Side-chain swaps in a minibinder against Toxocara canis glutathione transferase

The target is glutathione transferase from Toxocara canis, possibly a single domain of it: MRQLCCAGNIAQVLVVARAANWTLPRWRGLAGKTPMEEAQVDSIYDDYKDFVTELRPYFLVAAGMEKGDKAKLEKEVVIPARDKHVPAIEKFLAKSGSGYLVGKSVTWADLVISDSLATWETFVPSFLDGHSEVKKFVERIRELPNIKKWISERPKTPF

The starting design is a 90-residue minibinder: GLEEIEEEGMELVDRFVKKLGGRGARLLMKVVQFLPAIDEFEDDEPSDEELERRIKAFMRMIGIDPSKLSDEDIRDLIRFLRKLRDYERQ

Computed backbone of the complex, before any changes:
């Protein structure tokens, strides 16, 4: 039941799986355990793509690809997008009750979204203020053995 | 299909990791996650030259010397990203 797999999801899963030094069979097991979980994972990622799209104007300036006023974009773009979309992430975590976004085990949505949220905290240190369950989620994923090892061994970068 | 995309993606990841080490994996992850302009090329598609400039600027921002990748490596990445977009639209 792979009718709705988004090409962007595939690329990000491959990159994250390789970054975590996971073999191809292992990362394919990260799509969810049942067709319902697979659909939930795809839906969460599609919602998160909208979040990233709304954040893009700030990202382009912060990355040095566009000129602009970062402080103004933080107030006018980043904060509204965070306030719109992070509560949806909280709802997924509350619904699952497992500490993961979907089901009882890690999926690629956990890997992709947690890394992205951690990066946003680097850009905007207050990004997840008031969202303690999301902060705990990010730390939980970063403490997974293969992820923790990769983070400790990789070159340091500005974000 | 999907299987071909997965194989091409893994080859690119392996190649970039071989040439750049852990920075290669980080580059690919960040390009896919934080260059949303790739996802919105549908109506106002930039040239390969413009995409190359953006990728190289991003590489410099994250501390990767763009000269460590050949022009062909960058073109292969761009072709892969366009292939992903096309697959998503099917």
């Amino acid at each position: 039941m792979r009718q709705l797999c988004c090409a962007g999801n595939i690329a990000q899963v491959l990159v994250v799986a390789r970054a975590a030094n996971w073999t191809l069979p292992r990362w394919r097991g990260l799509a969810g355990k049942t067709p319902m979980e697979e659909a939930q994972v795809d839906s969460i990622y599609d919602d998160y793509k909208d979040f990233v799209t709304e954040l893009r104007p700030y990202f382009l300036v912060a990355a040095g690809m566009e000129k602009g006023d970062k402080a103004k974009l933080e107030k006018e773009v980043v904060i509204p997008a965070r306030d719109k979309h992070v509560p949806a992430i909280e709802k997924f975590l509350a619904k699952s009750g497992s500490g993961y976004l979907v089901g009882k085990s890690v999926t690629w949505a956990d890997l992709v979204i947690s890394d992205s949220l951690a990066t946003w905290e680097t850009f905007v240190p207050s990004f997840l203020d008031g969202h303690s369950e999301v902060k705990k989620f990010v730390e939980r994923i970063r403490e997974l053995p293969n992820i923790k090892k990769w983070i400790s061994e990789r070159p340091k970068t500005p974000f | 299909g999907l299987e071909e995309i997965e194989e091409e993606g893994m080859e690119l990841v392996d190649r970039f990791v071989k040439k750049l080490g852990g920075r290669g994996a980080r580059l690919l992850m960040k390009v896919v996650q934080f260059l949303p302009a790739i996802d919105e090329f549908e109506d106002d598609e930039p040239s390969d030259e413009e995409l190359e400039r953006r990728i190289k600027a991003f590489m410099r921002m994250i501390g990767i010397d763009p000269s460590k990748l050949s022009d062909e490596d960058i073109r292969d990445l761009i072709r892969f990203l366009r292939k992903l977009r096309d697959y998503e639209r099917q």

All structures and binding outcomes here are computed predictions, and none has been checked by experiment.

The first variant is F34M+F58Y. The binder's F34, on helix 2, rests against target F59, T119 and W120, while its F58, on helix 3, meets target F59, M65 and F159. With these swaps, the predicted complex stays about as strong as before, and the starting design is kept. M34 retains only target F59, and Y58 only target M65. Elsewhere, binder R53 gains a hydrogen bond to the backbone of target M65, and binder R54 a salt bridge with target E66, which may offset the lost packing.

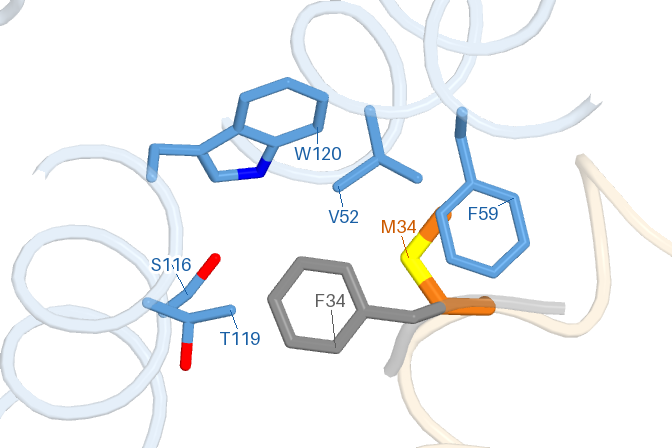
F34M beside target F59, T119 and W120, with the old side chain in gray, the new one in orange and target residues in blue. Each close-up shows one of several predicted models, with close polar atoms joined by dashes; the text counts only contacts that most of the models share.

P36W+Y87W replaces a proline touching target V52 and a tyrosine lying against target A7 and I10. Swap in these tryptophans and the design ends up a weaker predicted binder than the start. It cannot be placed reliably on the target, so crowding by the larger rings is only a possible explanation.

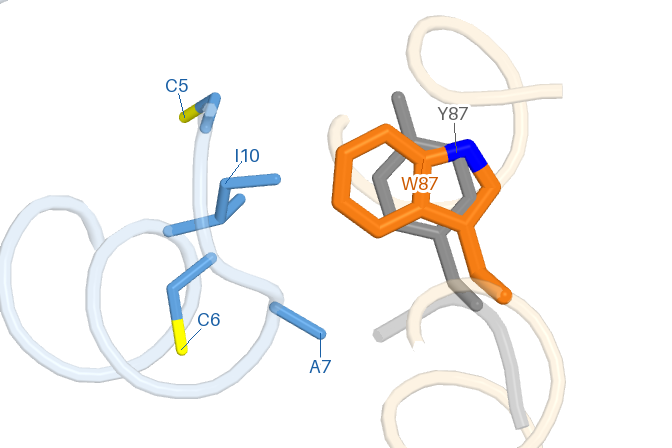
Y87W near target C5, C6, A7 and I10, with the variant laid onto the earlier design's pose.

V32E+L35G changes helix 2, where V32 contacts target A11 and Q12 and L35 has no consistent partner. As a result of the pair, predicted affinity is neither clearly gained nor lost, and the starting design stays. The variant's binding position is uncertain, leaving no contacts to explain the result.

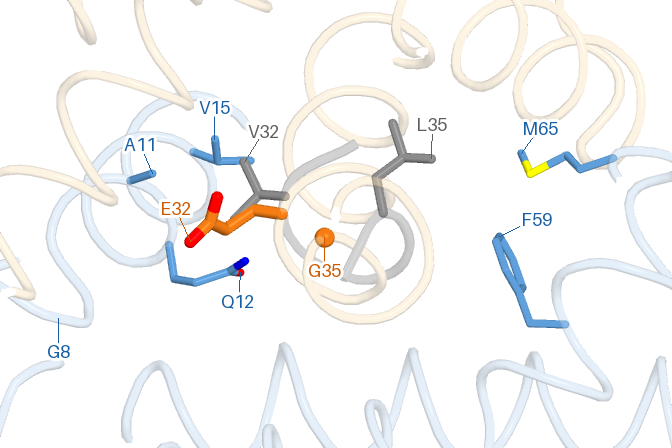
V32E+L35G with target A11, Q12, V15 and F59.

E6T+F34I alters binder E6, which lies against target W27 and forms a salt bridge with target R28, along with the ring that meets target F59, T119 and W120. The calculations indicate that these swaps disfavor complex formation relative to the start. No dependable pose emerges. Losing the charge or the ring could be responsible, as could putting beta-branched residues into helices.

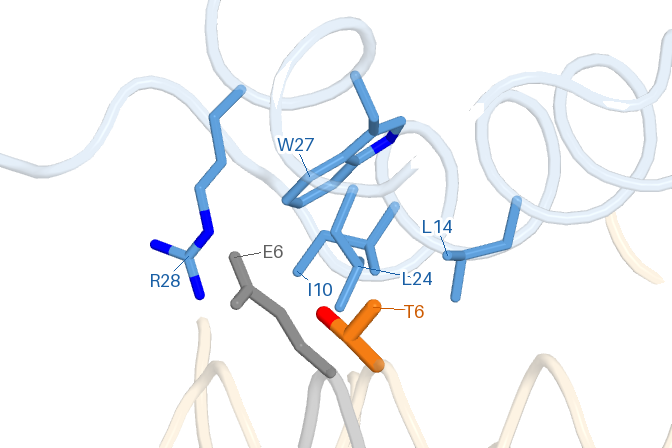
E6T near target L14, W27 and R28.

K30H+F34R changes the same ring together with binder K30, which forms a salt bridge with target D115, hydrogen-bonds to target T119 and touches target F159. Owing to these swaps, the modelled complex weakens, and neither is kept. Its geometry is unresolved, but a shorter, mostly neutral histidine is probably a poor partner for aspartate, and arginine would bring charge to an aromatic patch.

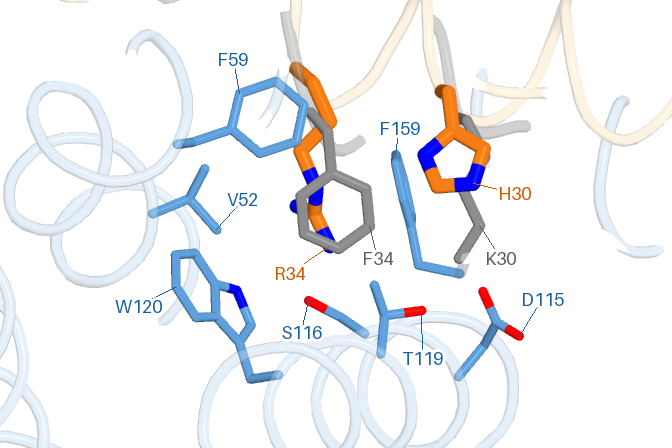
K30H+F34R near target F59, D115, T119 and W120, with the variant laid onto the earlier design's pose.

V13I+A37L enlarges two nonpolar side chains. Binder V13, on helix 1, sits against target V15 and R18, while A37, on helix 2, only grazes target R56. Swap in this pair and the design ends up a far stronger predicted binder, becoming the best design so far. I13 adds target L14 to the valine's contacts, and L37 reaches across target V52, R56 and F59. Binder F34 gains target F123, and binder I38 and M61 both gain target F59, although binder R23 and R26 lose contacts near the target's C terminus. Fuller hydrophobic packing around F59 is the likely benefit, but neither swap can be credited alone.

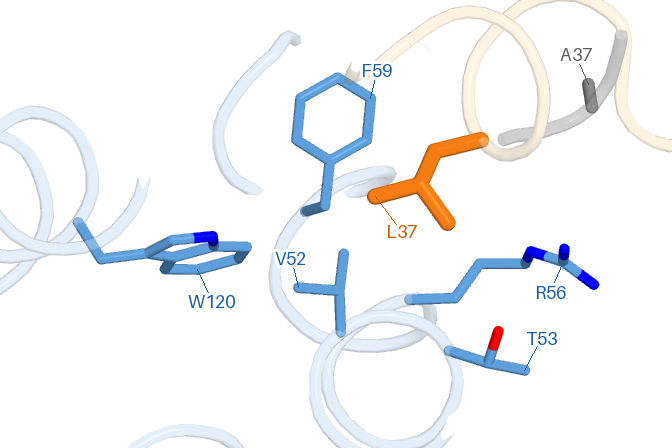
A37L among target V52, R56, F59 and W120.

On this new background comes F34L+L84F. Binder F34 now touches target F59, T119, W120 and F123, while L84, on helix 4, skims target A7 and A11. As a result of the swaps, much predicted affinity is lost. L34 keeps only target F59, and F84 settles against target A7, G8 and I10. The binder shifts, taking its L37 off target V52 and F59 and its I38 off F59. The added helix 4 contacts apparently cannot repay the loosening along helix 2.

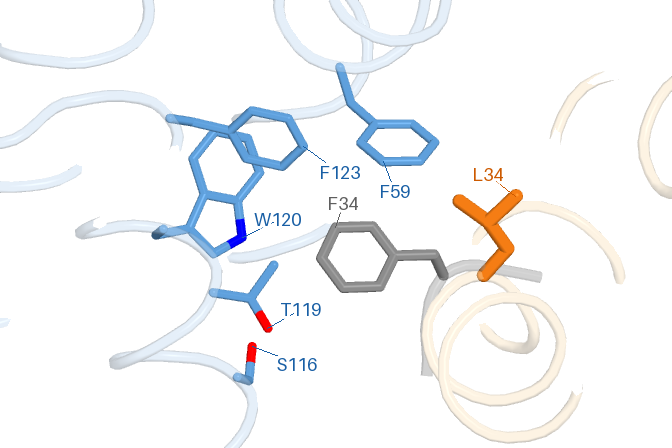
F34L beside target F59, T119, W120 and F123.

F34L+L37M pairs the same replacement of the ring with a change to the leucine spanning target V52, R56 and F59. The calculations indicate that this strongly disfavors complex formation compared with the best design so far, and they give no trustworthy placement. Both new residues are hydrophobic, suggesting that this surface also demands a particular size and shape.

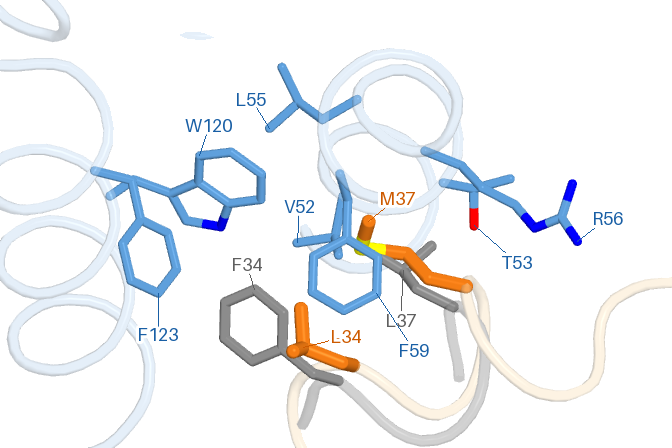
F34L+L37M with target V52, R56, F59, W120 and F123.

M29K+F41E introduces two charges. Binder M29, on helix 2, contacts target V15 and D115, and F41, in the following loop, brushes target L60 and E66. Owing to these swaps, the predicted complex strengthens, and the variant becomes the best design so far. K29 keeps the methionine's contacts, adds target W150 and forms a salt bridge with D115, while E41 only just reaches target R56. In the shifted pose, binder Q33 hydrogen-bonds to the backbone of target V112 and meets target S116. Lysine plausibly suits position 29 because its carbon chain can pack while its tip pairs with aspartate, though E41 may also contribute.

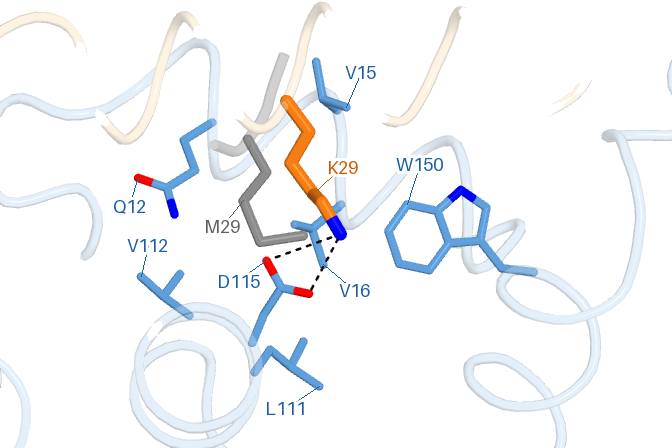
M29K near target V15, V16, D115 and W150.

M10I+E88D changes a helix 1 methionine that now has no lasting target contact and a helix 4 glutamate lying against target G8. Swap these in and the design ends up a far weaker predicted binder. I10 touches target L24, and D88 hydrogen-bonds to the backbone of G8. Binder E6 regains target W27, while binder Q33 loses target S116. These modest changes do not explain so large a drop.

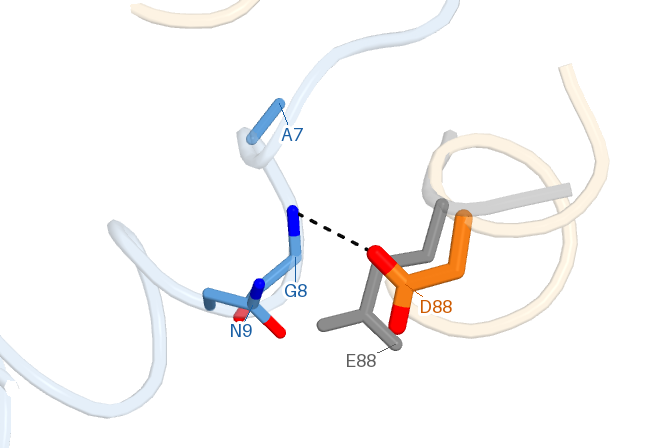
E88D near target A7, G8 and N9, with the old binder laid onto the new pose.

Q33F+L37G replaces the glutamine at target V112 and S116, and the leucine that covers target V52, R56 and F59 and hydrogen-bonds through its own backbone to R56. As a result, predicted affinity falls sharply. F33 meets target Q12, Y48, V52 and S116, but G37 hardly reaches R56. Despite some gains elsewhere, binder K30 loses its salt bridge to target D115, binder F34 loses target F123, and binder I38 loses target F59. Glycine probably leaves a gap and a less stable helix, although the new ring could also displace its neighbors.

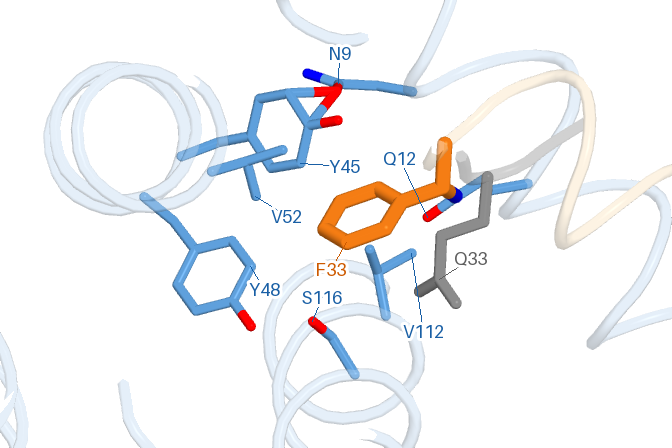
Q33F among target Q12, Y48, V52 and S116.

Q33M+E40G changes that glutamine again, along with binder loop residue E40, whose backbone hydrogen-bonds to target R56. The calculations indicate that the pair favors complex formation, and it is carried forward in the best design so far. M33 gives up the hydrogen bond to target V112 and lies against target D115 and S116, while G40 has only a glancing contact with R56. A flexible nonpolar chain may fit position 33 better than an amide, or glycine may relax the loop.

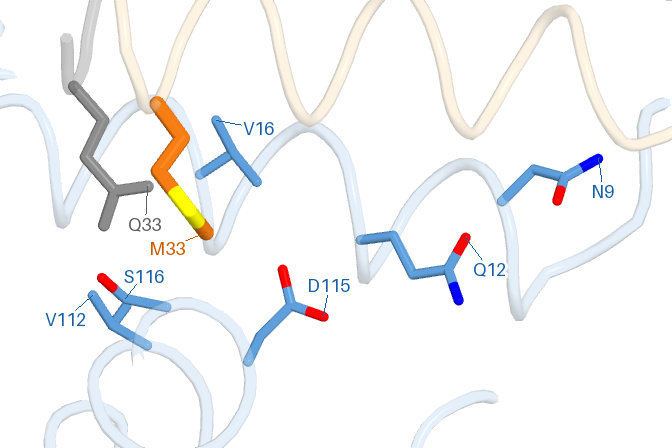
Q33M beside target V112, D115 and S116.

M10D+E88M alters binder M10, still without a regular partner, and E88, now at the fringe of target N21. With these swaps, the modelled complex holds about as before, so they are not adopted. D10 forms a salt bridge with target R18, and M88 meets target G8 and Q12. The pose shifts, bringing binder L2 onto target A11 and L14 and binder I13 onto target A19. Extra contacts along this flank seem to bring little net benefit.

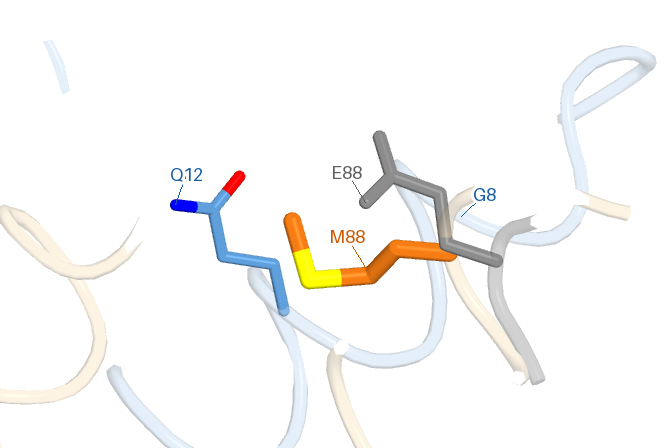
E88M near target G8 and Q12, with the old binder laid onto the new pose.

M10Q+V17S puts polar residues at two helix 1 positions, neither of which consistently touches the target. Swap them in and the variant is expected to bind much like the best design so far, which stays unchanged. Q10 grazes target R18, and S17 finds no stable partner. As the binder shifts, its L2 meets target A11 and L14 and its E6 pairs with target R18. The replaced side chains probably contribute little directly to the interface.

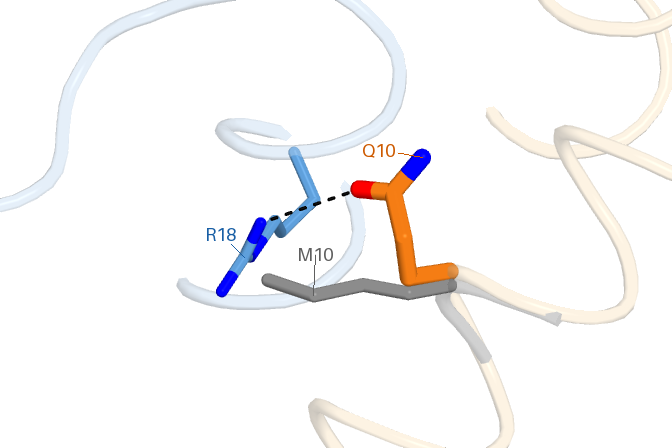
M10Q near target R18, with the old binder laid onto the new pose.

F34H+R53N changes the ring set among target F59, T119, W120 and F123, and the helix 3 arginine that hydrogen-bonds to the backbone of target loop residues G64 and M65. As a result of the pair, a great deal of predicted affinity is lost, and the binding position becomes uncertain. Histidine may be too small and polar for the aromatic patch, and asparagine may be too short to reach the loop.

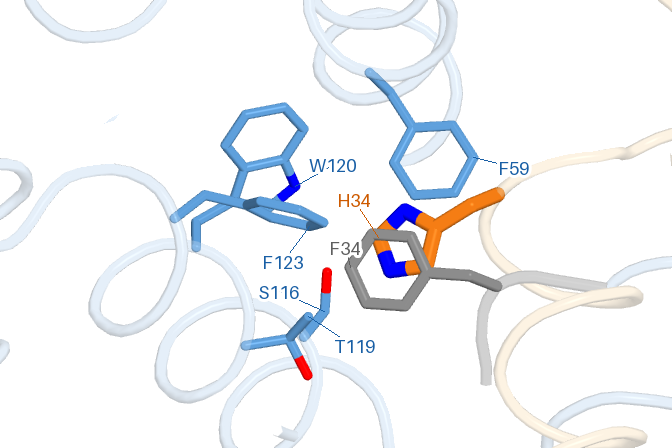
F34H beside target F59, T119, W120 and F123.

D14I+I38E replaces a helix 1 aspartate with no persistent target contact and a helix 2 isoleucine resting on target F59 and M65. The calculations indicate that this strongly disfavors complex formation. No reliable pose is available, but placing a carboxylate against those nonpolar residues is a plausible cost. An effect of D14I cannot be excluded.

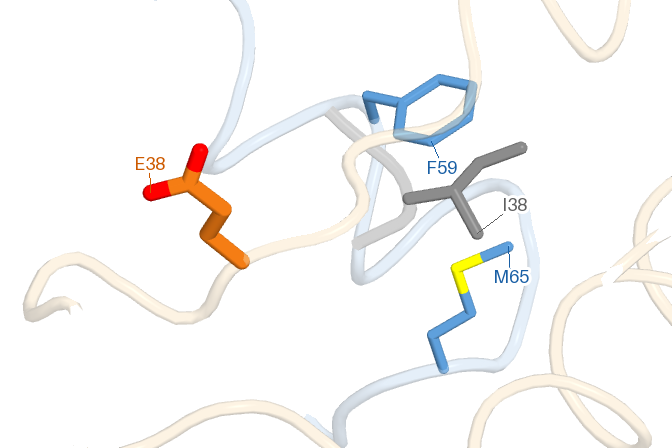
I38E near target F59 and M65, with the variant laid onto the earlier design's pose.

I38T+R85M changes the same isoleucine and a helix 4 arginine that has no steady hold on the target. Owing to these swaps, the predicted complex weakens greatly. T38 leaves target F59 and M65 and merely skims target R56, while M85 remains unengaged. The shifted pose adds some contacts, including a salt bridge from binder D39 to target R56, but binder M33, F34 and L37 lose target D115, F123 and V52, respectively. Together with the glutamate variant, this suggests that nonpolar bulk at position 38 helps seat helix 2.

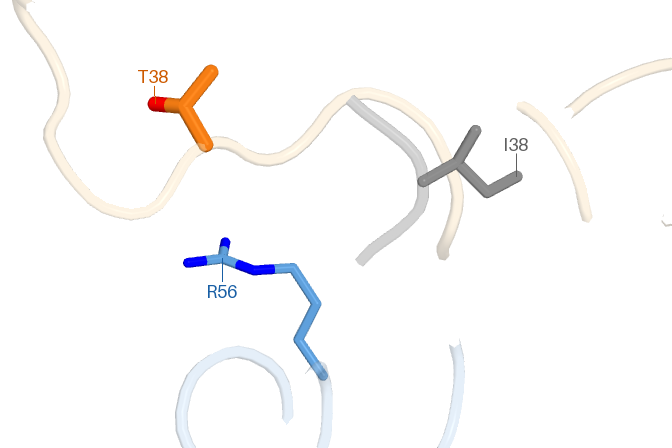
I38T near target R56, with the old binder laid onto the new pose.

The best design overall carries V13I+M29K+Q33M+A37L+E40G+F41E. It is predicted to bind far better than the start, and its interface is modelled with confidence.

Its sequence is: GLEEIEEEGMELIDRFVKKLGGRGARLLKKVVMFLPLIDGEEDDEPSDEELERRIKAFMRMIGIDPSKLSDEDIRDLIRFLRKLRDYERQ

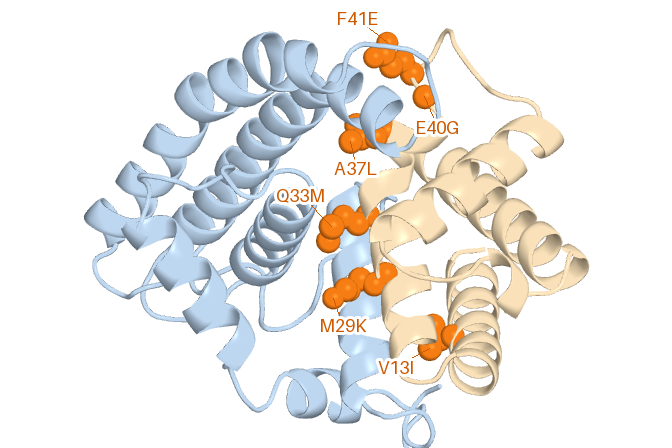
The whole final complex, with the target in pale blue, the binder in pale orange and side chains that differ from the start as orange spheres.

The predictions favor a binder whose helix 2 presents a well-fitted hydrophobic face to the region around target F59. That means phenylalanine at binder position 34 against target F59, T119, W120 and F123, leucine at 37 across target V52, R56 and F59, and isoleucine at 38 against target F59 and M65. Beside this face, they favor lysines at 29 and 30 pairing with target D115, and methionine at 33 against target D115 and S116. Helix 3 completes the interface, with binder R53 bonding to the backbone of target G64 and M65, and nonpolar binder F58, M61 and I62 together covering target F59, A62, A63 and F123.

Because the swaps come in pairs, these individual preferences remain inferences. The predictions argue against replacing binder F34, where only the methionine variant holds level, against exchanging L37 for glycine or methionine, and against polar or charged residues at 38. Added contacts from helices 1 and 4 bring no dependable gain, and are not worth disturbing the packing of helix 2.